The target is a DUF59 domain-containing protein from Micrococcales.

Target sequence: MTPPRTTAEPAGDERMRQLQAARDALSYVFDPELEVDLVNLGLVYGIEHDADGTIVLTLTLTTPECPLTHRIEQDIDFHLKHVVPAYRISWVWIPRWHEGLITEEGRDMLLTAGYRVSVRKFGL

Starting antibody Fv, with heavy (HC) and light (LC) chains each numbered sequentially: VH: QVQLQQSGSEMARPGASVKLPCKASGDTFTNYAVHWVKQRHGHGPEWIGNIYTSYDLINYAEKFKNKVTLTVDRSSRTVYMHLSRLTSEDSAVYYCTRRLFGVPKTYWGQGTSLTVSS VL: DILMTQTPLSLPVSLGDQASISCRSSQNIEGILGYNALEWYLQRPGQSPKLLIYKASNRNSGVPDRFSGSGSGTDFTLKISRVEAEDLGIYYCFQRYRFKGTFGGGTKLEIK

Structure prediction before any mutation:
């Protein structure tokens, strides 16, 4: 029987804090071609705990089979290994990334850098 | 406001090695690329290579692949270019340039003049 | 490595003339989101190169609107609509497709 948590915070709050901390850490990890972080490019498809409590980062890249996944993993490890107790990366290529996944802040960063990105439209 | 600090001149003998610093000051950005450019007197610039300081992602022009090694010290915000097996052909001005992520800005150091002579 | 070929090597002009400089890459340098990874630099004697144009057609801050860049894929052009004395020097194109760079051989803009 595992001991109950000592409780300055409920278990649900700690889980949410860990997920937010992981997301914040990923905002320091940049796509080296576009020079915008993984979060703002919409390359983070999900962050969630698995059954063992390990944080699973569901990630993609702008082009499938990018040779930089290993180097991006090293940078993720640098920013994350002391922020959450345990994590792993699940690379996915379906659905394929497209520019519609870029956040509003990410589009502003790209426009400032001289890229041509679509302005988000209201509704469809 | 952002400055790239390079040594002004360096002297070396043929066959030696040299380590040229490029230190960033004037901001706190941690995500940038540093490119190195060689320019011999009377010649055009040659791109040597770059280092992406967040990843240790390092690229070299084929001509310099066995001459140059780039390293970064993130704590001192300094990139180093290591040149080995120096010859008189390595006598040149070496510029570092810094490209910040997320903005269309490129900063140039004033260059290091390397002289390789017997 | 991607090769960059500039023409002409020397471009004599009178002040007020239009000038046009060509740069060709050995392969397509269009990146993701459709940008062209091409820059134009001016180098005056005793100075480091100065960025004029990035991503083929965007003027850097403080660059006069008489400078314009165009082209895509493998063929790129820098135009100066009315050459002024401060525009004299050597112009270089530079590709930065993905992670590597290459300078062109240069075009010297000089008075006739």

All structures and outcomes here come from computed predictions, not measurements.

Q: HC Asn31 rests on target Phe30, HC Ser54 grazes target Asp75, LC Tyr35 meets target Tyr115, and LC Tyr97 has no lasting contact. Does predicted binding get worse or better with HC N31S/S54R and LC Y35F/Y97F?

A: Much worse, most likely. The variant cannot be placed reliably on the target, and no single mutation can be blamed. The starting design remains the template, the best design so far, on which the next step builds.

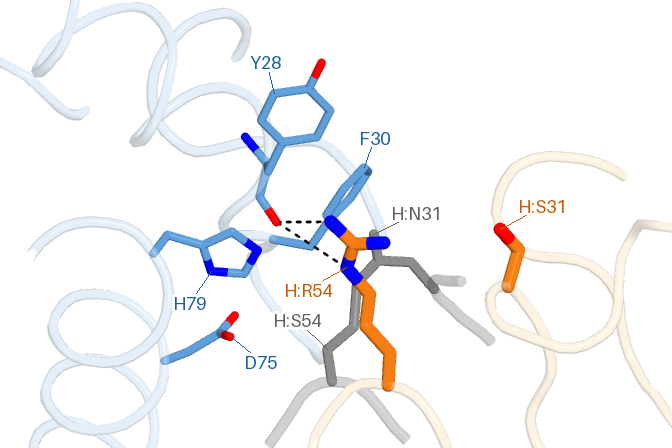
HC N31S/S54R, with old side chains gray, new ones orange, and target Tyr28, Phe30, Asp75 and His79 blue. Here and below, any dashes link polar atoms that lie close in one sampled model; a bond that most other predictions lack is treated as absent in the text.

Q: HC Tyr55 hydrogen-bonds to the target's Phe30 backbone and touches its Phe30, Pro32 and Asp75. HC Asp56 brushes target Arg71, HC Phe101 covers target Phe30, Pro32 and Glu35, and LC Ser57 has no regular partner. Which direction does predicted affinity move with HC Y55R/D56E/F101Y and LC S57G?

A: Sharply downward, with no dependable pose. Altering two contacting rings may be responsible, but their effects are not separated.

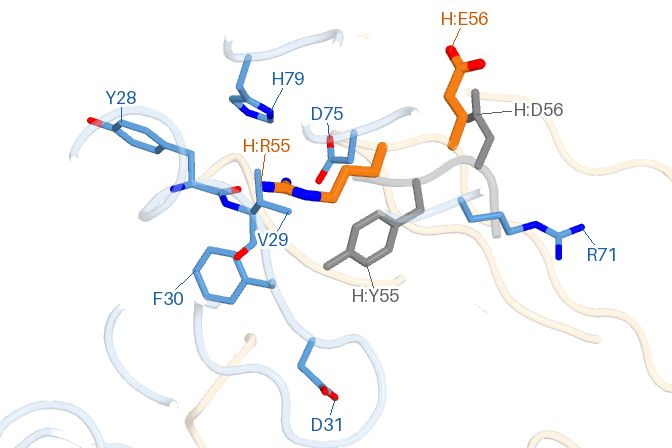
HC Y55R/D56E, overlaid on the template's pose, near target Phe30, Arg71 and Asp75.

Q: What is the effect on recognition of HC Y55Q alone, which replaces the ring lying against target Phe30, Pro32 and Asp75?

A: Predicted recognition improves, and this variant becomes the template. HC Gln55 keeps the hydrogen bond to the target's Phe30 backbone and still touches its Pro32. A slimmer, flexible polar side chain may fit here more easily.

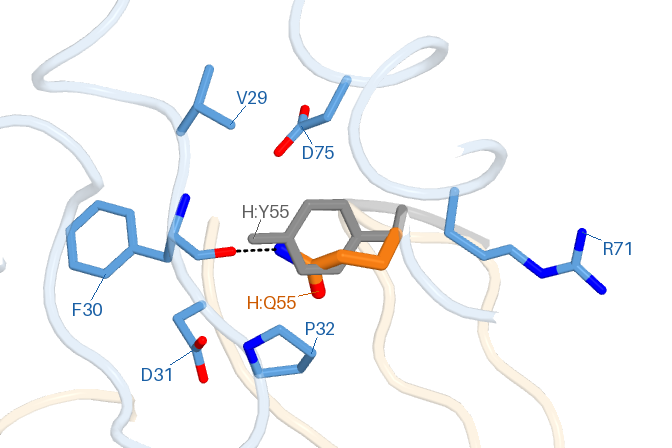
HC Y55Q beside target Phe30, Pro32 and Asp75.

Q: HC Asn31 sits against target Phe30. How does HC N31H compare with the template?

A: It probably underperforms by a wide margin. Histidine touches both Phe30 and Tyr28 of the target, so the contacts do not explain the drop.

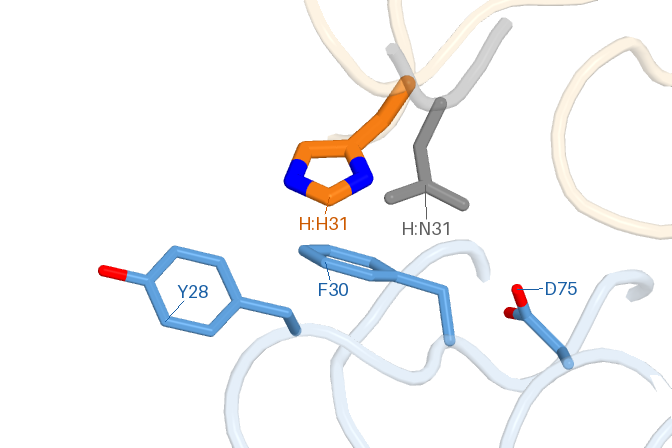
HC N31H with target Tyr28, Phe30 and Asp75.

Q: LC Tyr35 now hydrogen-bonds to target Glu33 and lies against it and target Tyr115. Would LC Y35I bind better or worse than the template?

A: Far worse, by prediction, and no trustworthy pose emerges. Isoleucine has neither ring nor hydroxyl, so it presumably cannot serve both partners.

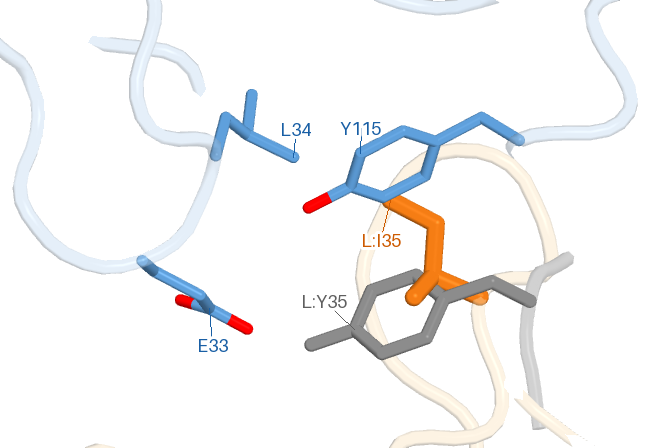
LC Y35I near target Glu33, Leu34 and Tyr115.

Q: What is the consequence for target engagement of HC N31F, which swaps the amide beside target Phe30 for a benzene ring?

A: Probably much weaker engagement. The complex is too uncertain to show why.

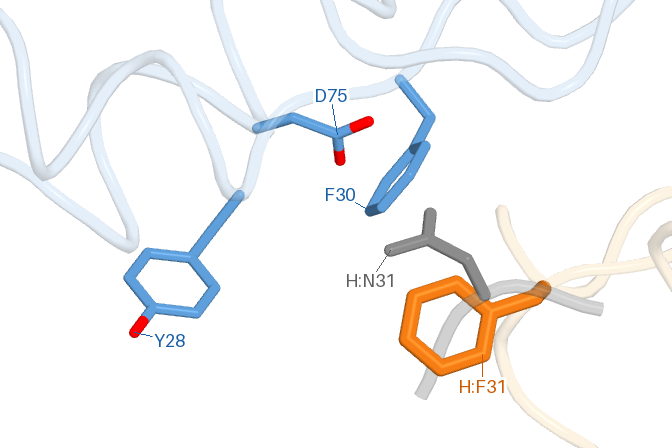
HC N31F beside target Tyr28, Phe30 and Asp75.

Q: HC Tyr52 leans on target Pro32. Only faint contacts link HC Asp56 to target Arg71, LC Gly31 to target Glu33, and framework LC Tyr54 to target Thr112, Ala113 and Gly114. Does binding get worse or better with HC Y52W/D56E and LC G31N/Y54L?

A: Much worse, the prediction suggests, with no settled pose. Added bulk or lost glycine flexibility could matter, but neither is tested alone.

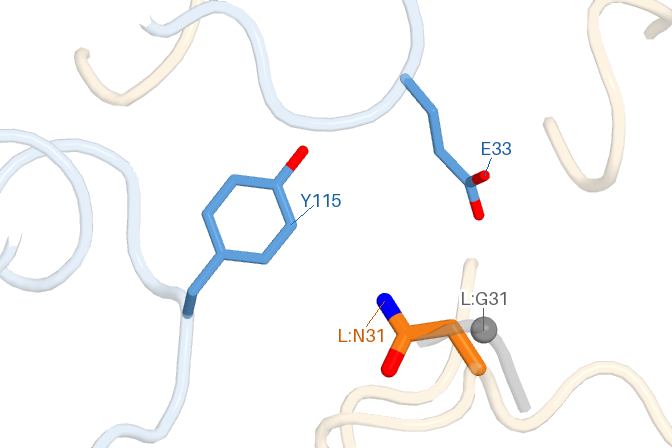
LC G31N, overlaid on the template's pose, near target Glu33 and Tyr115.

Q: HC Asn31 touches target Phe30, HC Leu57 target Pro32, and LC Leu33 target Leu34, Glu99 and Leu110; LC Ser57 lacks a stable contact. Which direction does affinity move with HC N31F/L57D and LC L33Y/S57L?

A: Predicted affinity moves steeply downward. HC Asp57 forms a salt bridge with target Arg71, and LC Tyr33 hydrogen-bonds to target Asp31 and Thr62. However, the pose shifts: HC Tyr52 and HC Phe101 leave target Pro32, and HC Gln55 loses its hydrogen bond. The new polar links apparently cannot make up for this.

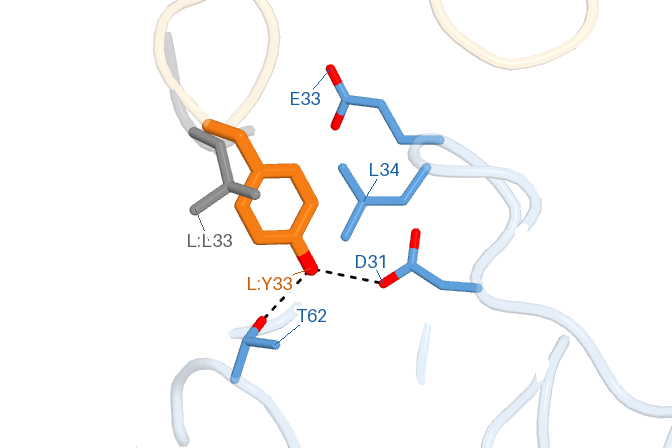
LC L33Y, with the template overlaid on the new pose, among target Asp31, Glu33, Leu34 and Thr62.

Q: HC Ser54, in CDR-H2, only skims target Asp75. How does HC S54N affect recognition?

A: Predicted recognition suffers badly. No reliable pose results, and serine's slight contact does not account for the loss.

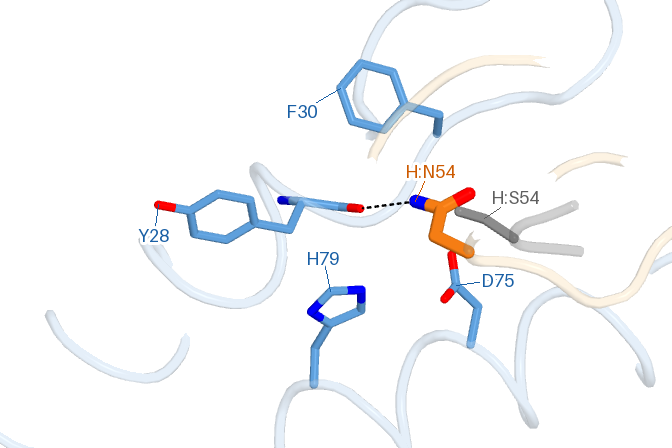
HC S54N near target Phe30, Asp75 and His79.

Q: HC Leu57 rests against target Pro32. How does HC L57R measure up to the template?

A: It probably falls far short, and its placement is uncertain. A charged side chain may be a poor substitute for leucine against the nonpolar proline ring.

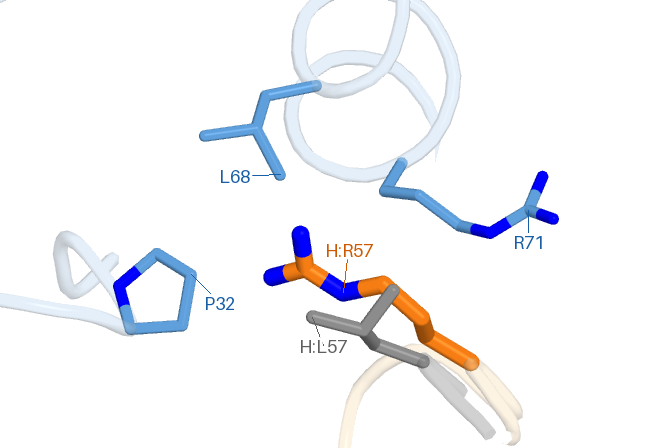
HC L57R, overlaid on the template's pose, near target Pro32, Leu68 and Arg71.

Q: HC Ser54 grazes target Asp75, and LC Ile32 nestles against target Leu34, Thr62 and Trp97. LC Tyr35 spans target Glu33 and Tyr115, while LC Ala56 has no consistent contact. What do HC S54I and LC I32T/Y35I/A56V mean for engagement?

A: Probably far weaker engagement. HC Ile54 reaches target Asp75 and Phe78, and LC Thr32 hydrogen-bonds to target Glu33, but LC Ile35 retains only target Tyr115. HC Asn31 also loses target Phe30, and HC Phe101 loses target Pro32. LC Y35I, damaging by itself, is a likely contributor.

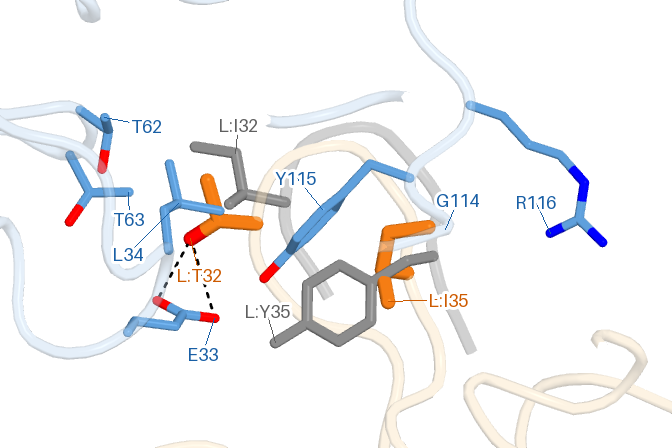
LC I32T/Y35I with target Glu33, Leu34, Thr62 and Tyr115.

Q: HC Ala33 and HC Arg99 make no lasting contacts, HC Asp56 brushes target Arg71, and LC Ile32 meets target Leu34, Thr62 and Trp97. Does binding get worse or better with HC A33V/D56N/R99H and LC I32T?

A: Better, by prediction, and all four mutations join the template. HC His99 hydrogen-bonds to target Glu35, which loses its salt bridge with LC Arg96. LC Thr32 keeps isoleucine's neighbours and hydrogen-bonds to target Glu33 through both backbone and side chain. HC Val33 and HC Asn56 gain no contacts. The bonds to the glutamates plausibly help, though no mutation can be credited individually.

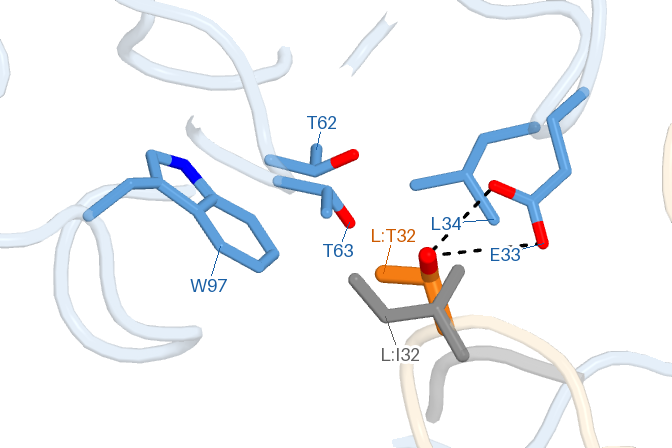
LC I32T among target Glu33, Leu34, Thr62 and Trp97.

Q: HC Asn31 still touches target Phe30. Would HC N31H bind better or worse than this template?

A: Neither; predicted binding is about the same, and the template keeps asparagine. Histidine retains target Phe30 and now hydrogen-bonds to the target's Tyr28 backbone. Its earlier cost seems to depend on the surrounding sequence.

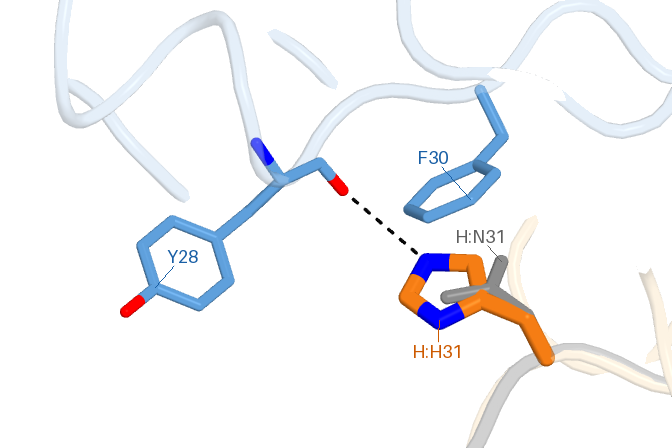
HC N31H beside target Tyr28 and Phe30.

Q: LC Tyr35 still hydrogen-bonds to target Glu33 and lies against target Tyr115. What does LC Y35I do to engagement now?

A: Probably weaker engagement. Isoleucine keeps target Tyr115 but gives up target Glu33. LC Leu33 gains contact with target Tyr115 and LC Asn58 bonds to the target's Gly114 backbone, but these apparently do not compensate.

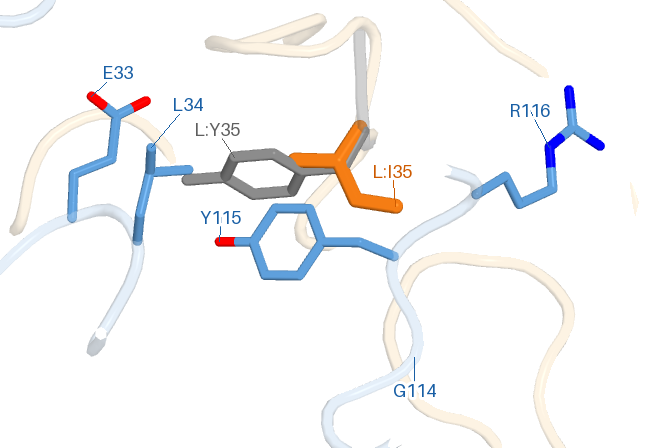
LC Y35I near target Glu33, Gly114 and Tyr115.

Q: HC Gln55 now only skims target Phe30, Arg71 and Asp75. How does the reversion HC Q55Y affect recognition?

A: Predicted recognition suffers. Tyrosine bonds to the target's Phe30 backbone and touches its Pro32 and Asp75, while HC Leu57 regains target Arg71. These added contacts do not explain the result, but glutamine is again preferred.

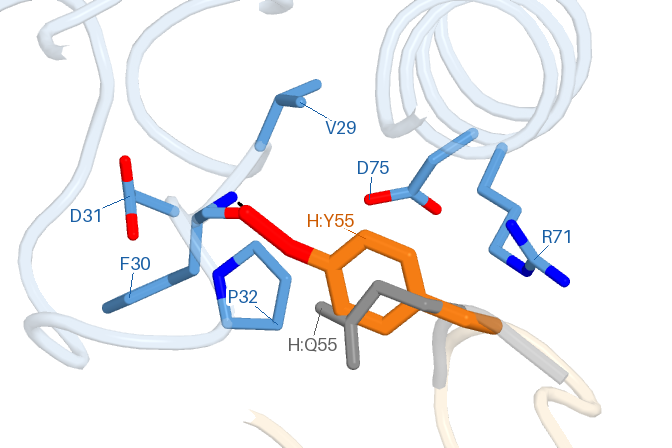
HC Q55Y with target Phe30, Pro32, Arg71 and Asp75.

Q: HC Asn31 touches target Phe30, and HC Pro104 grazes target Thr112 and Ala113. LC Leu33 sits among target Leu34, Trp97, Glu99, Ile102 and Leu110, and LC Tyr35 spans target Glu33 and Tyr115. How does HC N31S/P104I with LC L33R/Y35S compare with the template?

A: It probably underperforms severely, and no credible pose appears. Placing a charge in a largely hydrophobic patch and removing the tyrosine are plausible causes, neither isolated here.

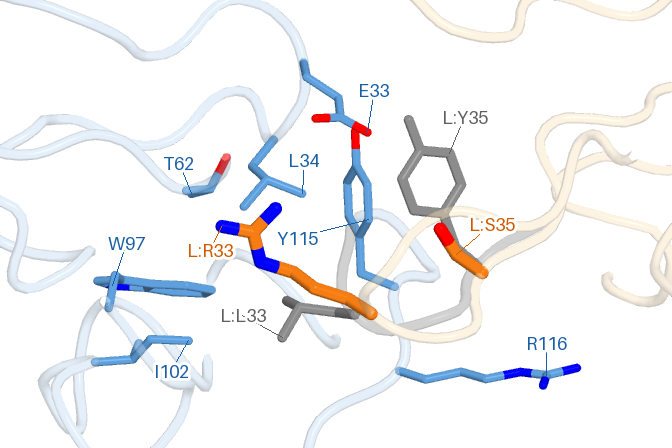
LC L33R/Y35S, overlaid on the template's pose, near target Glu33, Leu34, Trp97 and Tyr115.

The best design carries HC A33V/Y55Q/D56N/R99H and LC I32T. Its interface is modelled with confidence, and it is predicted to bind far better than the start.

Final sequence: VH: QVQLQQSGSEMARPGASVKLPCKASGDTFTNYVVHWVKQRHGHGPEWIGNIYTSQNLINYAEKFKNKVTLTVDRSSRTVYMHLSRLTSEDSAVYYCTRHLFGVPKTYWGQGTSLTVSS VL: DILMTQTPLSLPVSLGDQASISCRSSQNIEGTLGYNALEWYLQRPGQSPKLLIYKASNRNSGVPDRFSGSGSGTDFTLKISRVEAEDLGIYYCFQRYRFKGTFGGGTKLEIK

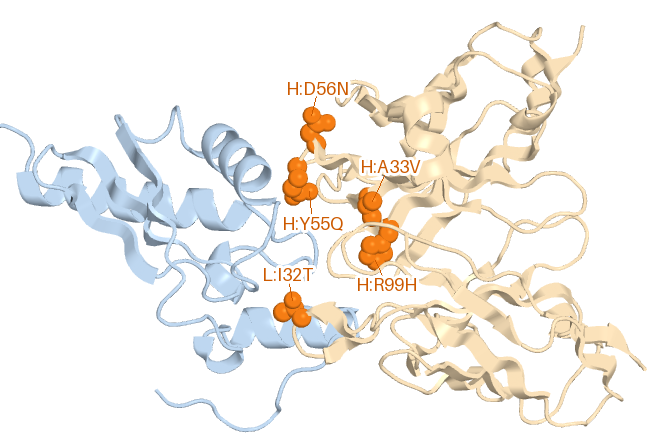
The whole final complex, with the target pale blue, the binder pale orange, and side chains that differ from the start as orange spheres.

The predictions favor a binder that covers target Phe30 and Pro32, using aromatic HC Tyr52 and HC Phe101, aliphatic HC Leu57 and compact HC Asn31. At HC position 55, they prefer glutamine to tyrosine. The target's glutamates appear to suit hydrogen-bonding partners: LC Thr32 and LC Tyr35 for its Glu33, and HC His99 and the HC Gly102 backbone for its Glu35. Hydrophobic LC Leu33 occupies the patch around target Leu34, Trp97 and Leu110, while LC Tyr35 and LC Lys55 lie against target Tyr115.

The predictions argue against isoleucine at LC position 35, phenylalanine at HC 31, asparagine at HC 54 and arginine at HC 57; histidine at HC 31 is neutral at best. They also disfavor variants that gain contacts while loosening the packing around target Pro32.